Researcher: The target is the ANTAR domain-containing protein from Pseudacidobacterium ailaaui.

Target sequence: MVGVITMQHRLPYRHTSTEVRLLSTIGFLIGAEVERARLETENLQLSDRLETRKLLDRAKSVLQRTFHLTEDEAYSRMQRESRQRRKAMREIAEAILLNADLGRNQDEA

Starting nanobody, numbered sequentially: EVQLVESGGGVVQPGGSLRLSCVASRIILRISMMAWYRQTPGNQRDWLATIFQDGKTYYADSVKGRFTVSRDNAKNTVYLQMNSLRPEDTALYYCRDSVRGYWGQGTLVTVSS

Modelled complex:
């Protein structure tokens, strides 16, 4: 509550204690909002990295099962496709998983 | 423990429309690659559509042009808008988290006069 805003001066133009508190309160509120936005951005980035890790792991598992590969061989194959096609590893994994979904109902437990 | 819940199924006339929803549990912090399937008695589940995290979509030929998948990341929800419904669209509809391998329980859609 900024009820202290009632203190107005008619003297030479210097900041009153009310004006200083108002400006300080505004600065605090802006700073708190900036920090909240930063934390939300960081949380989204962390969530994205976690989802990407899970996506890559799932795609490796599909390749291991489908082509009888070790984990390292599956990962190397994905890396080669990523470099050859100039696509991020996420995009390579997404294509692998889409192909598995299309595999004529082969994705039940 | 239920990770995906479909809803919005029901009885509709041929030519009608229906919108299905799939809400992911908050344990799934953020949905990624999601898909819709359907199943008739005695048959395997048929893939219908996939939506990627960036919103890109792919459809089976049998539903392309009639069904539209969309997502609302803030609600951790995927939708299937079904238009121009036909009796052969009668099925139990499932959503799937393609990354985690989870299936929902399904929601029944019946298209009949």
């Amino acid at each position: 509550m900024v009820g202290v805003i009632t203190m107005q001066h008619r003297l030479p133009y210097r900041h009153t204690s009310t004006e200083v508190r108002l400006l300080s309160t505004i600065g605090f509120l802006i700073g708190a909002e900036v920090e909240r936005a930063r934390l939300e951005t960081e949380n989204l980035q962390l969530s994205d990295r976690l989802e990407t890790r899970k996506l890559l792991d799932r795609a490796k598992s599909v390749l291991q099962r489908t082509f009888h590969l070790t984990e390292d061989e599956a990962y190397s194959r994905m890396q080669r496709e990523s470099r050859q096609r100039r696509k991020a590893m996420r995009e390579i994994a997404e294509a692998i998983l889409l192909n598995a979904d299309l595999g004529r109902n082969q994705d039940e437990a | 423990e239920v990770q995906l819940v479909e809803s919005g199924g029901g009885v509709v006339q041929p030519g009608g429309s229906l919108r299905l929803s799939c809400v992911a549990s908050r344990i799934i912090l953020r949905i990624s690659m999601m898909a819709w399937y359907r199943q008739t008695p005695g048959n395997q589940r048929d893939w219908l559509a996939t939506i990627f995290q960036d919103g890109k979509t792919y459809y089976a030929d049998s539903v392309k042009g009639r069904f539209t998948v969309s997502r609302d990341n803030a609600k951790n929800t995927v939708y299937l808008q079904m238009n121009s419904l036909r009796p052969e669209d009668t099925a139990l509809y499932y959503c799937r988290d393609s990354v985690r391998g989870y299936w929902g329980q399904g929601t029944l859609v019946t298209v009949s006069s």

All structures and binding effects here are computed, not measured.

What does Arg30Asn/Tyr58Met, in CDR1 and CDR2, do?

Modeller: Predicted affinity is essentially unchanged, so the starting design remains the reference. Arg30 grazes the target's Leu44 and Glu51, whereas asparagine hydrogen-bonds to Ser47. Methionine covers target Leu98 as tyrosine does, but binder Tyr37 loses its hydrogen bond to target Asp101.

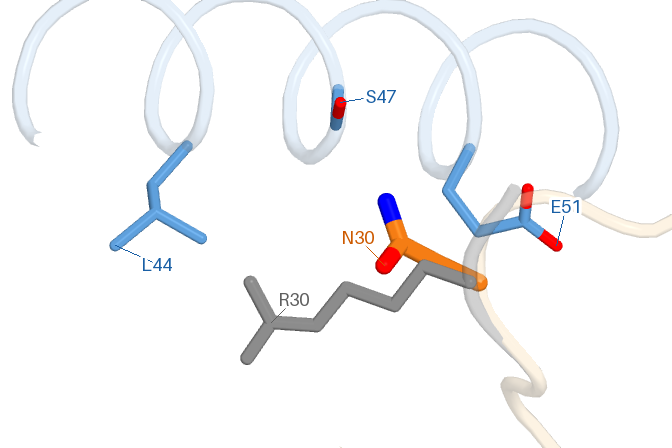
Arg30Asn near target Leu44, Ser47 and Glu51, with the old side chain gray, the new orange and target residues blue. Throughout, dashed lines are the polar contacts of just the one model drawn; a bond that most other predictions lack is treated as absent in the text.

Researcher: And Thr50Ile/Tyr58Lys/Ser98Ala, across CDR2 and CDR3?

Modeller: Predicted affinity decreases sharply, with no reliable pose. Thr50 and Tyr58 ordinarily rest against target Leu98, where a charge may fit poorly, and alanine lacks the hydroxyl Ser98 offers target Asp101.

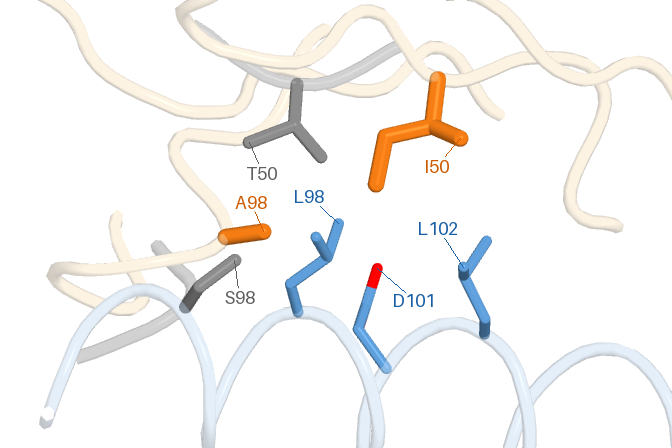
Ser98Ala and Thr50Ile near target Leu98, Asp101 and Leu102.

Researcher: What about Ser32Arg/Arg96Ser, in CDR1 and CDR3?

Modeller: There is a large decrease in predicted affinity, and placement becomes uncertain. Ser32 hardly reaches the target, while Arg96 forms a salt bridge with target Asp101. Removing that bridge is a plausible cause.

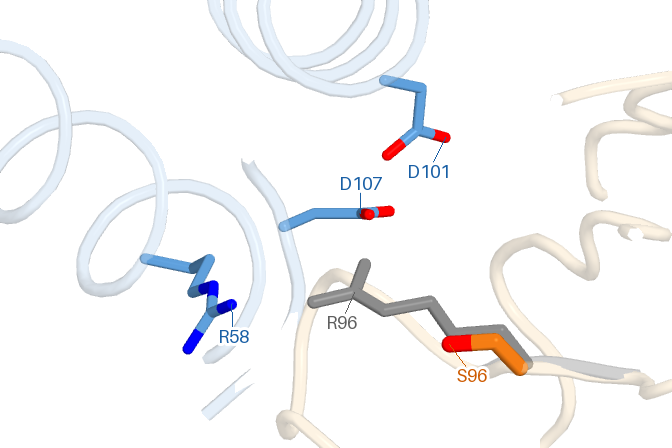
Arg96Ser, laid onto the reference pose, near target Arg58 and Asp101.

Researcher: How does Ile31Leu/Gly101Asp fare in those same loops?

Modeller: Predicted affinity decreases, and the pose is unresolved. Ile31 has no stable contact and Gly101 only brushes target Arg58, so the contacts don't explain it.

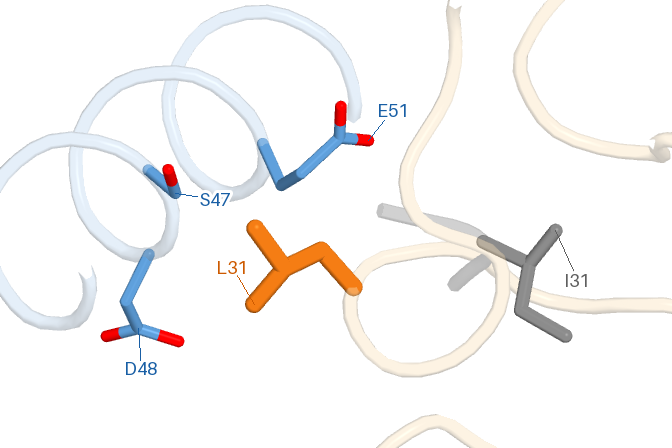
Ile31Leu, laid onto the reference pose, near target Ser47, Asp48 and Glu51.

Researcher: What happens with Phe52Leu/Gln53Arg in CDR2?

Modeller: Predicted affinity increases, making this the reference. Gln53 hydrogen-bonds to the target's Asp48 and Arg90. Arginine instead forms a salt bridge with Asp48 and a hydrogen bond with Thr52, perhaps outweighing repulsion from Arg90, which it lies against. Leucine keeps phenylalanine's contact with target Glu94 but not Leu98. Binder Thr50 replaces Ser98 in bonding to target Asp101.

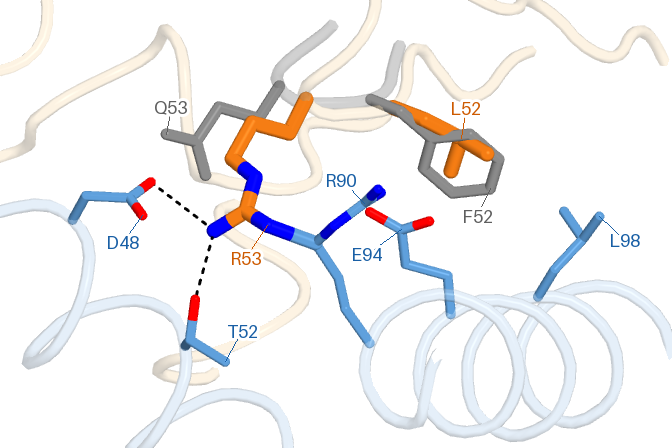
Gln53Arg and Phe52Leu near target Asp48, Thr52, Arg90, Glu94 and Leu98.

Researcher: And Ile31Leu/Val99Lys on that background?

Modeller: Predicted affinity decreases steeply, leaving no dependable pose. Val99, in CDR3, nestles against the target's Lys54 and Leu55, so lysine would probably put like charges together.

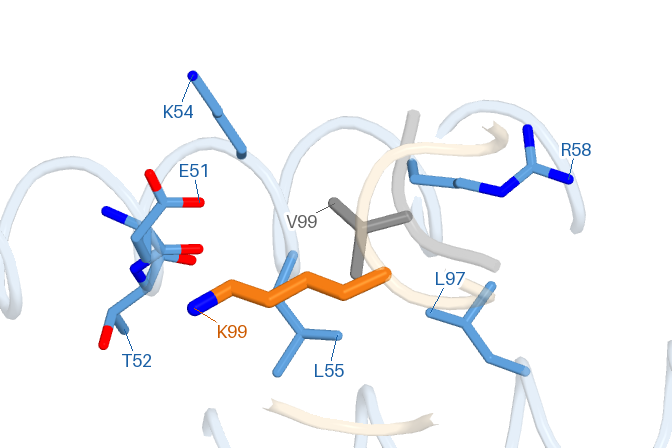
Val99Lys near target Lys54, Leu55 and Arg58.

Researcher: What comes of Tyr58Phe/Val99Ser?

Modeller: A large decrease in predicted affinity, again without a settled pose. Phenylalanine could presumably still cover target Leu98, so suspicion falls on small, polar serine giving up valine's hydrophobic contact.

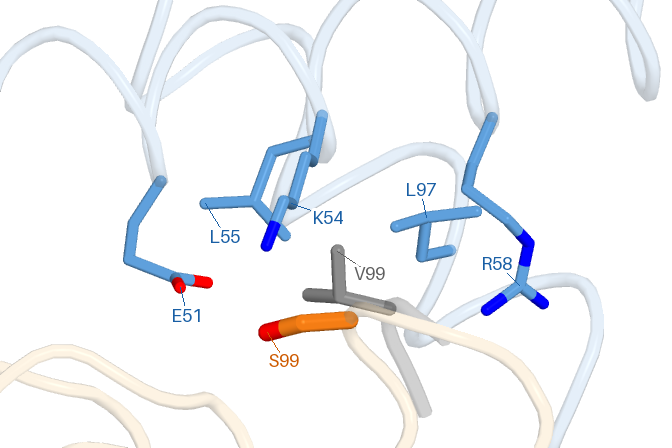
Val99Ser near target Lys54 and Leu55.

Researcher: How about Thr50Val/Leu52Ser, both in CDR2?

Modeller: Predicted affinity decreases greatly, and the binder cannot be placed confidently. Valine lacks Thr50's hydroxyl for target Asp101, and serine offers less surface than Leu52 to target Glu94. Either could matter.

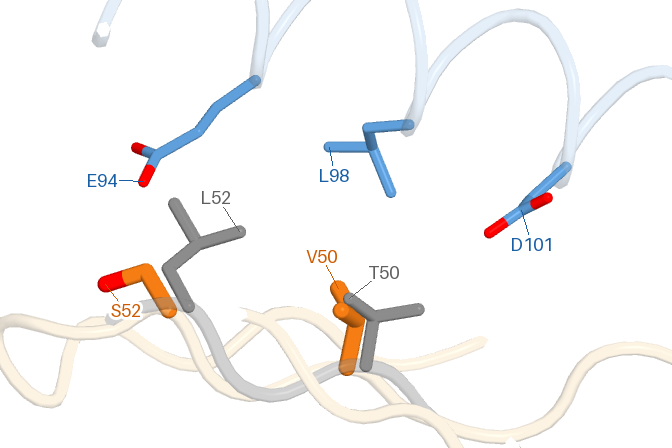
Thr50Val and Leu52Ser near target Glu94, Leu98 and Asp101.

Researcher: What does Ile31Phe/Ser98Pro/Gly101Glu do?

Modeller: It increases predicted affinity and becomes the reference. Where isoleucine has no lasting contact, Phe31 spreads over the target's Leu44, Ser47, Asp48 and Glu51. Glu101 turns glycine's glancing contact with target Arg58 into a salt bridge. Proline, like serine, only skims the surface, and binder Thr50 loses its hydrogen bond. The mutations share the credit.

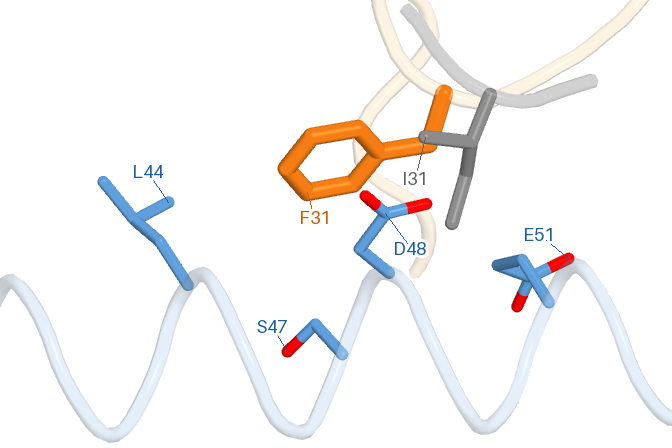
Ile31Phe near target Leu44, Ser47, Asp48 and Glu51.

Researcher: And Arg53His/Val99Gln/Glu101Lys?

Modeller: Predicted affinity decreases heavily, with no trustworthy pose. Histidine probably gives up the salt bridge to target Asp48, glutamine puts a polar group by target Leu55, and lysine would face target Arg58 with a like charge.

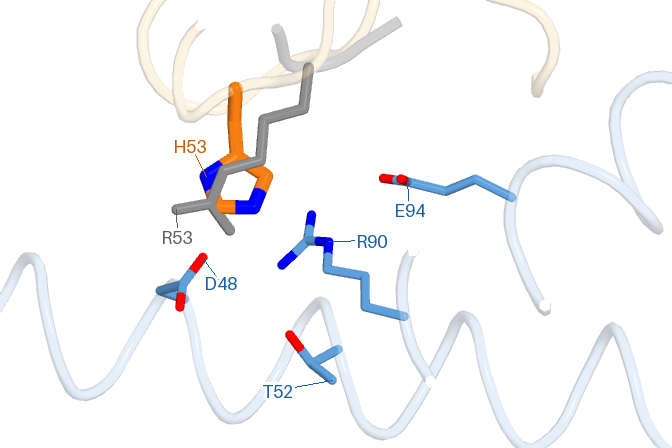
Arg53His near target Asp48, Thr52, Arg90 and Glu94.

Researcher: What about Met33Lys/Glu101Asp, in CDR1 and CDR3?

Modeller: The decrease in predicted affinity is large, and the pose uncertain. Met33 lies against the target's Glu94 and Leu97, where lysine might be partly buried. The shorter aspartate may also struggle to reach target Arg58.

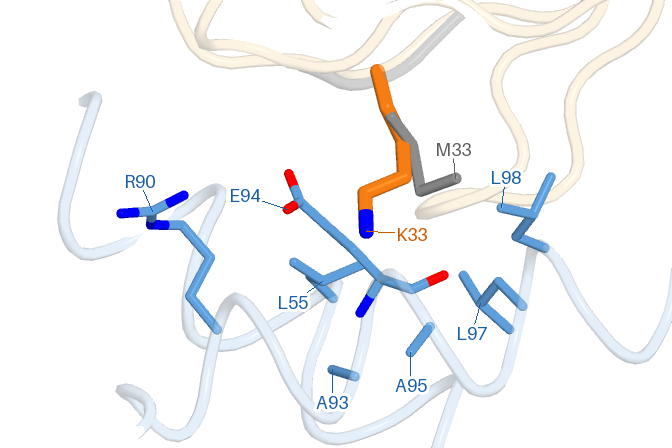
Met33Lys, laid onto the reference pose, near target Glu94, Leu97 and Leu98.

Researcher: How does Phe31Leu/Asp54Ser compare?

Modeller: Predicted affinity holds about level, and the reference stays. Leucine retains the target's Ser47 and Asp48 while releasing Leu44 and Glu51, so the ring seems dispensable. Binder position 54, in CDR2, makes no consistent contact either way.

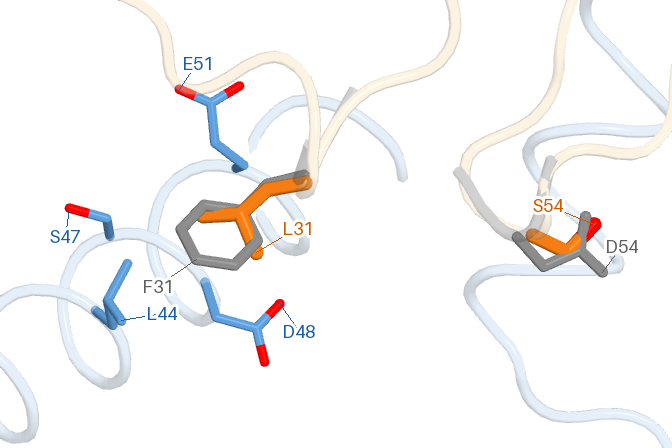
Phe31Leu and Asp54Ser, with target Leu44, Ser47, Asp48 and Glu51.

Researcher: And Met33Asn/Arg53Tyr?

Modeller: Predicted affinity decreases sharply, and no clear pose emerges. Asparagine is shorter and more polar than the methionine against target Leu97, and tyrosine cannot form a salt bridge with target Asp48.

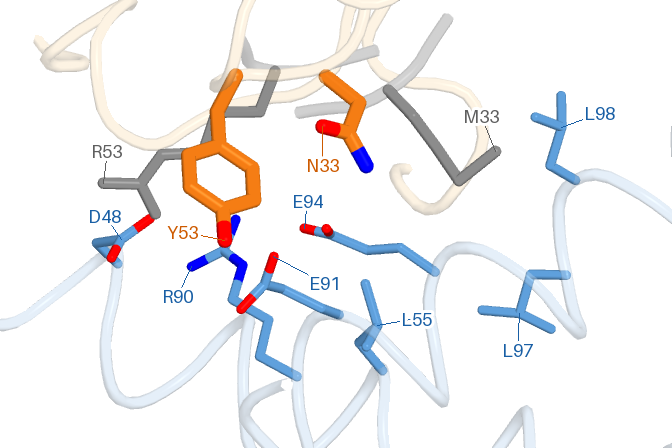
Arg53Tyr and Met33Asn near target Asp48, Arg90, Glu94 and Leu97.

Researcher: What follows from Met33Val/Thr50Met/Leu52Asn?

Modeller: A steep decrease in predicted affinity, with placement unresolved. The original residues sit along the target's Glu94, Leu97 and Leu98. Changing their size and polarity together probably spoils the fit.

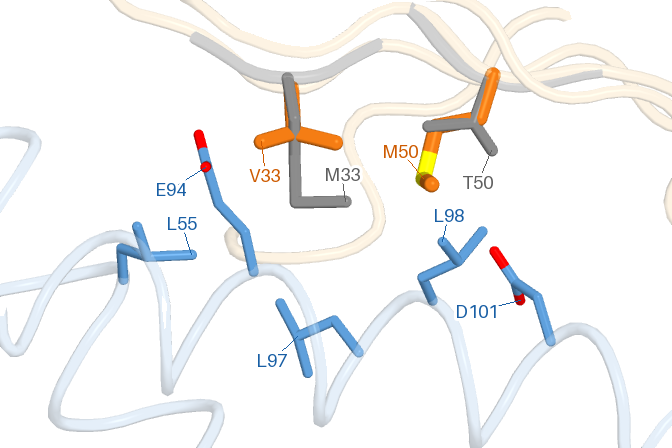
Met33Val and Thr50Met, laid onto the reference pose, near target Glu94, Leu97 and Leu98.

Researcher: What about Phe31Leu/Pro98Ser/Glu101Gly?

Modeller: Predicted affinity decreases. Leu31 keeps most of phenylalanine's contacts and Ser98 regains its hydrogen bond to target Asp101, but glycine forfeits the salt bridge to target Arg58. Since Phe31Leu is tolerated alongside Asp54Ser, the CDR3 pair is the likelier cause.

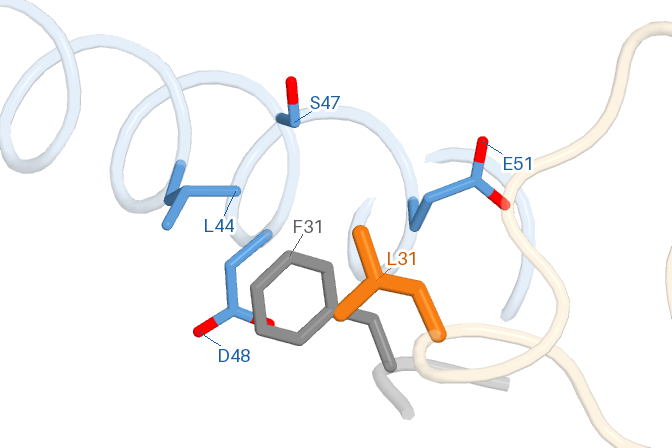
Phe31Leu near target Leu44, Ser47, Asp48 and Glu51.

Researcher: And Ser32Lys/Thr57Ile, in CDR1 and CDR2?

Modeller: Predicted affinity increases, giving a new reference. Serine scarcely meets target Glu51, but lysine lies along it and forms a salt bridge, the likeliest explanation, since binder position 57 has no steady contact before or after. Binder Ile27 and Ile28 pick up target Glu51 and Leu44 respectively, while Phe31 releases Ser47 and Glu51. The earlier round with Ser32Arg also removes Arg96, so it doesn't rule out positive charge here.

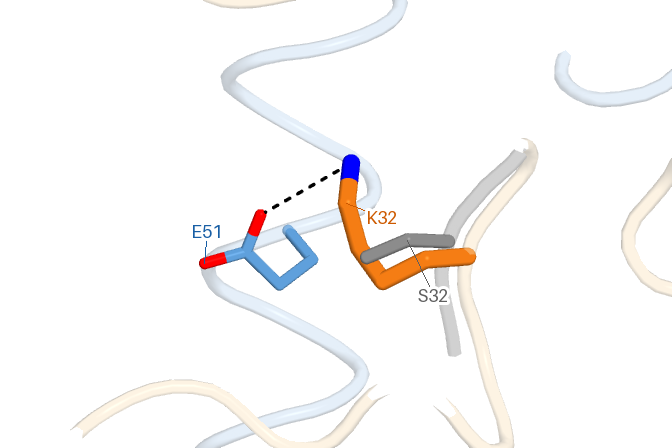
Ser32Lys beside target Glu51.

Researcher: What does Pro98Met/Val99Tyr do in CDR3?

Modeller: Predicted affinity decreases greatly, despite new contacts. Met98 makes a backbone hydrogen bond to target Arg58, which proline only grazes. Tyr99 keeps the target's Leu55, trades Lys54 for Glu51 and hydrogen-bonds to Glu94. However, binder Phe31 leaves target Leu44 and Asp48, and Ile27 leaves Glu51, suggesting that the added bulk displaces CDR1.

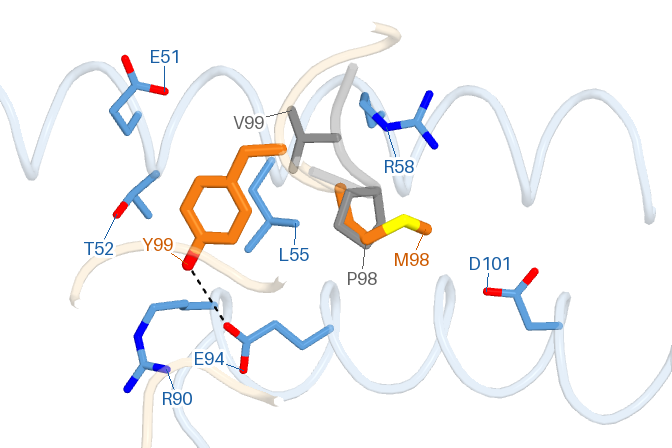
Val99Tyr and Pro98Met near target Glu51, Leu55, Arg58 and Glu94.

Researcher: And Met33Ile/Tyr58Ile?

Modeller: Predicted affinity shows a large decrease, without a convincing pose. Branched isoleucine may lack the reach of Met33 toward target Leu97, or of Tyr58 toward target Leu98, so hydrophobicity alone seems insufficient.

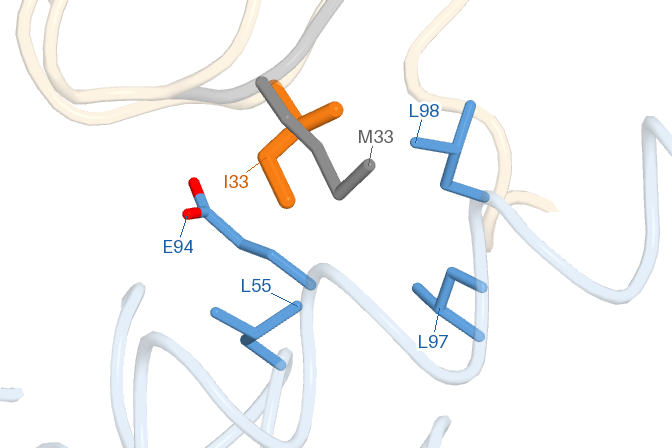
Met33Ile, laid onto the reference pose, near target Glu94, Leu97 and Leu98.

Researcher: Which design is best overall?

Modeller: The one carrying Ile31Phe/Ser32Lys/Phe52Leu/Gln53Arg/Thr57Ile/Ser98Pro/Gly101Glu. Its predicted affinity is far above the starting design's, though confidence in its interface is only moderate.

Final sequence: EVQLVESGGGVVQPGGSLRLSCVASRIILRFKMMAWYRQTPGNQRDWLATILRDGKIYYADSVKGRFTVSRDNAKNTVYLQMNSLRPEDTALYYCRDPVREYWGQGTLVTVSS

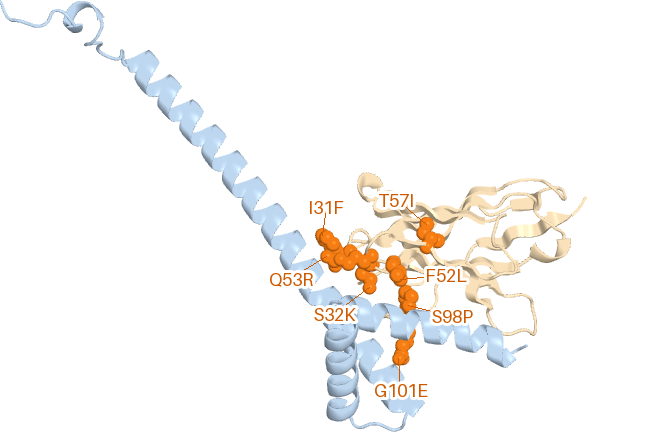
The final complex, target pale blue and binder pale orange, with side chains that differ from the start as orange spheres.

Researcher: So what does this target want from a binder?

Modeller: The predictions favor hydrophobic cover of its helices, with matched charges around it. The binder's Met33, Trp47, Thr50, Leu52 and Tyr58 cover the target's stretch from Glu94 to Leu102, and framework Tyr37 hydrogen-bonds to target Asp101. Compact Val99 suits target Lys54 and Leu55, while phenylalanine or leucine at binder position 31 sits by target Asp48.

For charge, they favor the binder's Arg53 against target Asp48, Lys32 and Arg100 against target Glu51, and Glu101 against target Arg58.

They argue against replacing the binder's Met33, Thr50, Arg53 or Val99, or shortening or reversing the charge of its Glu101. Those mutations always come with others, so each warning is an inference.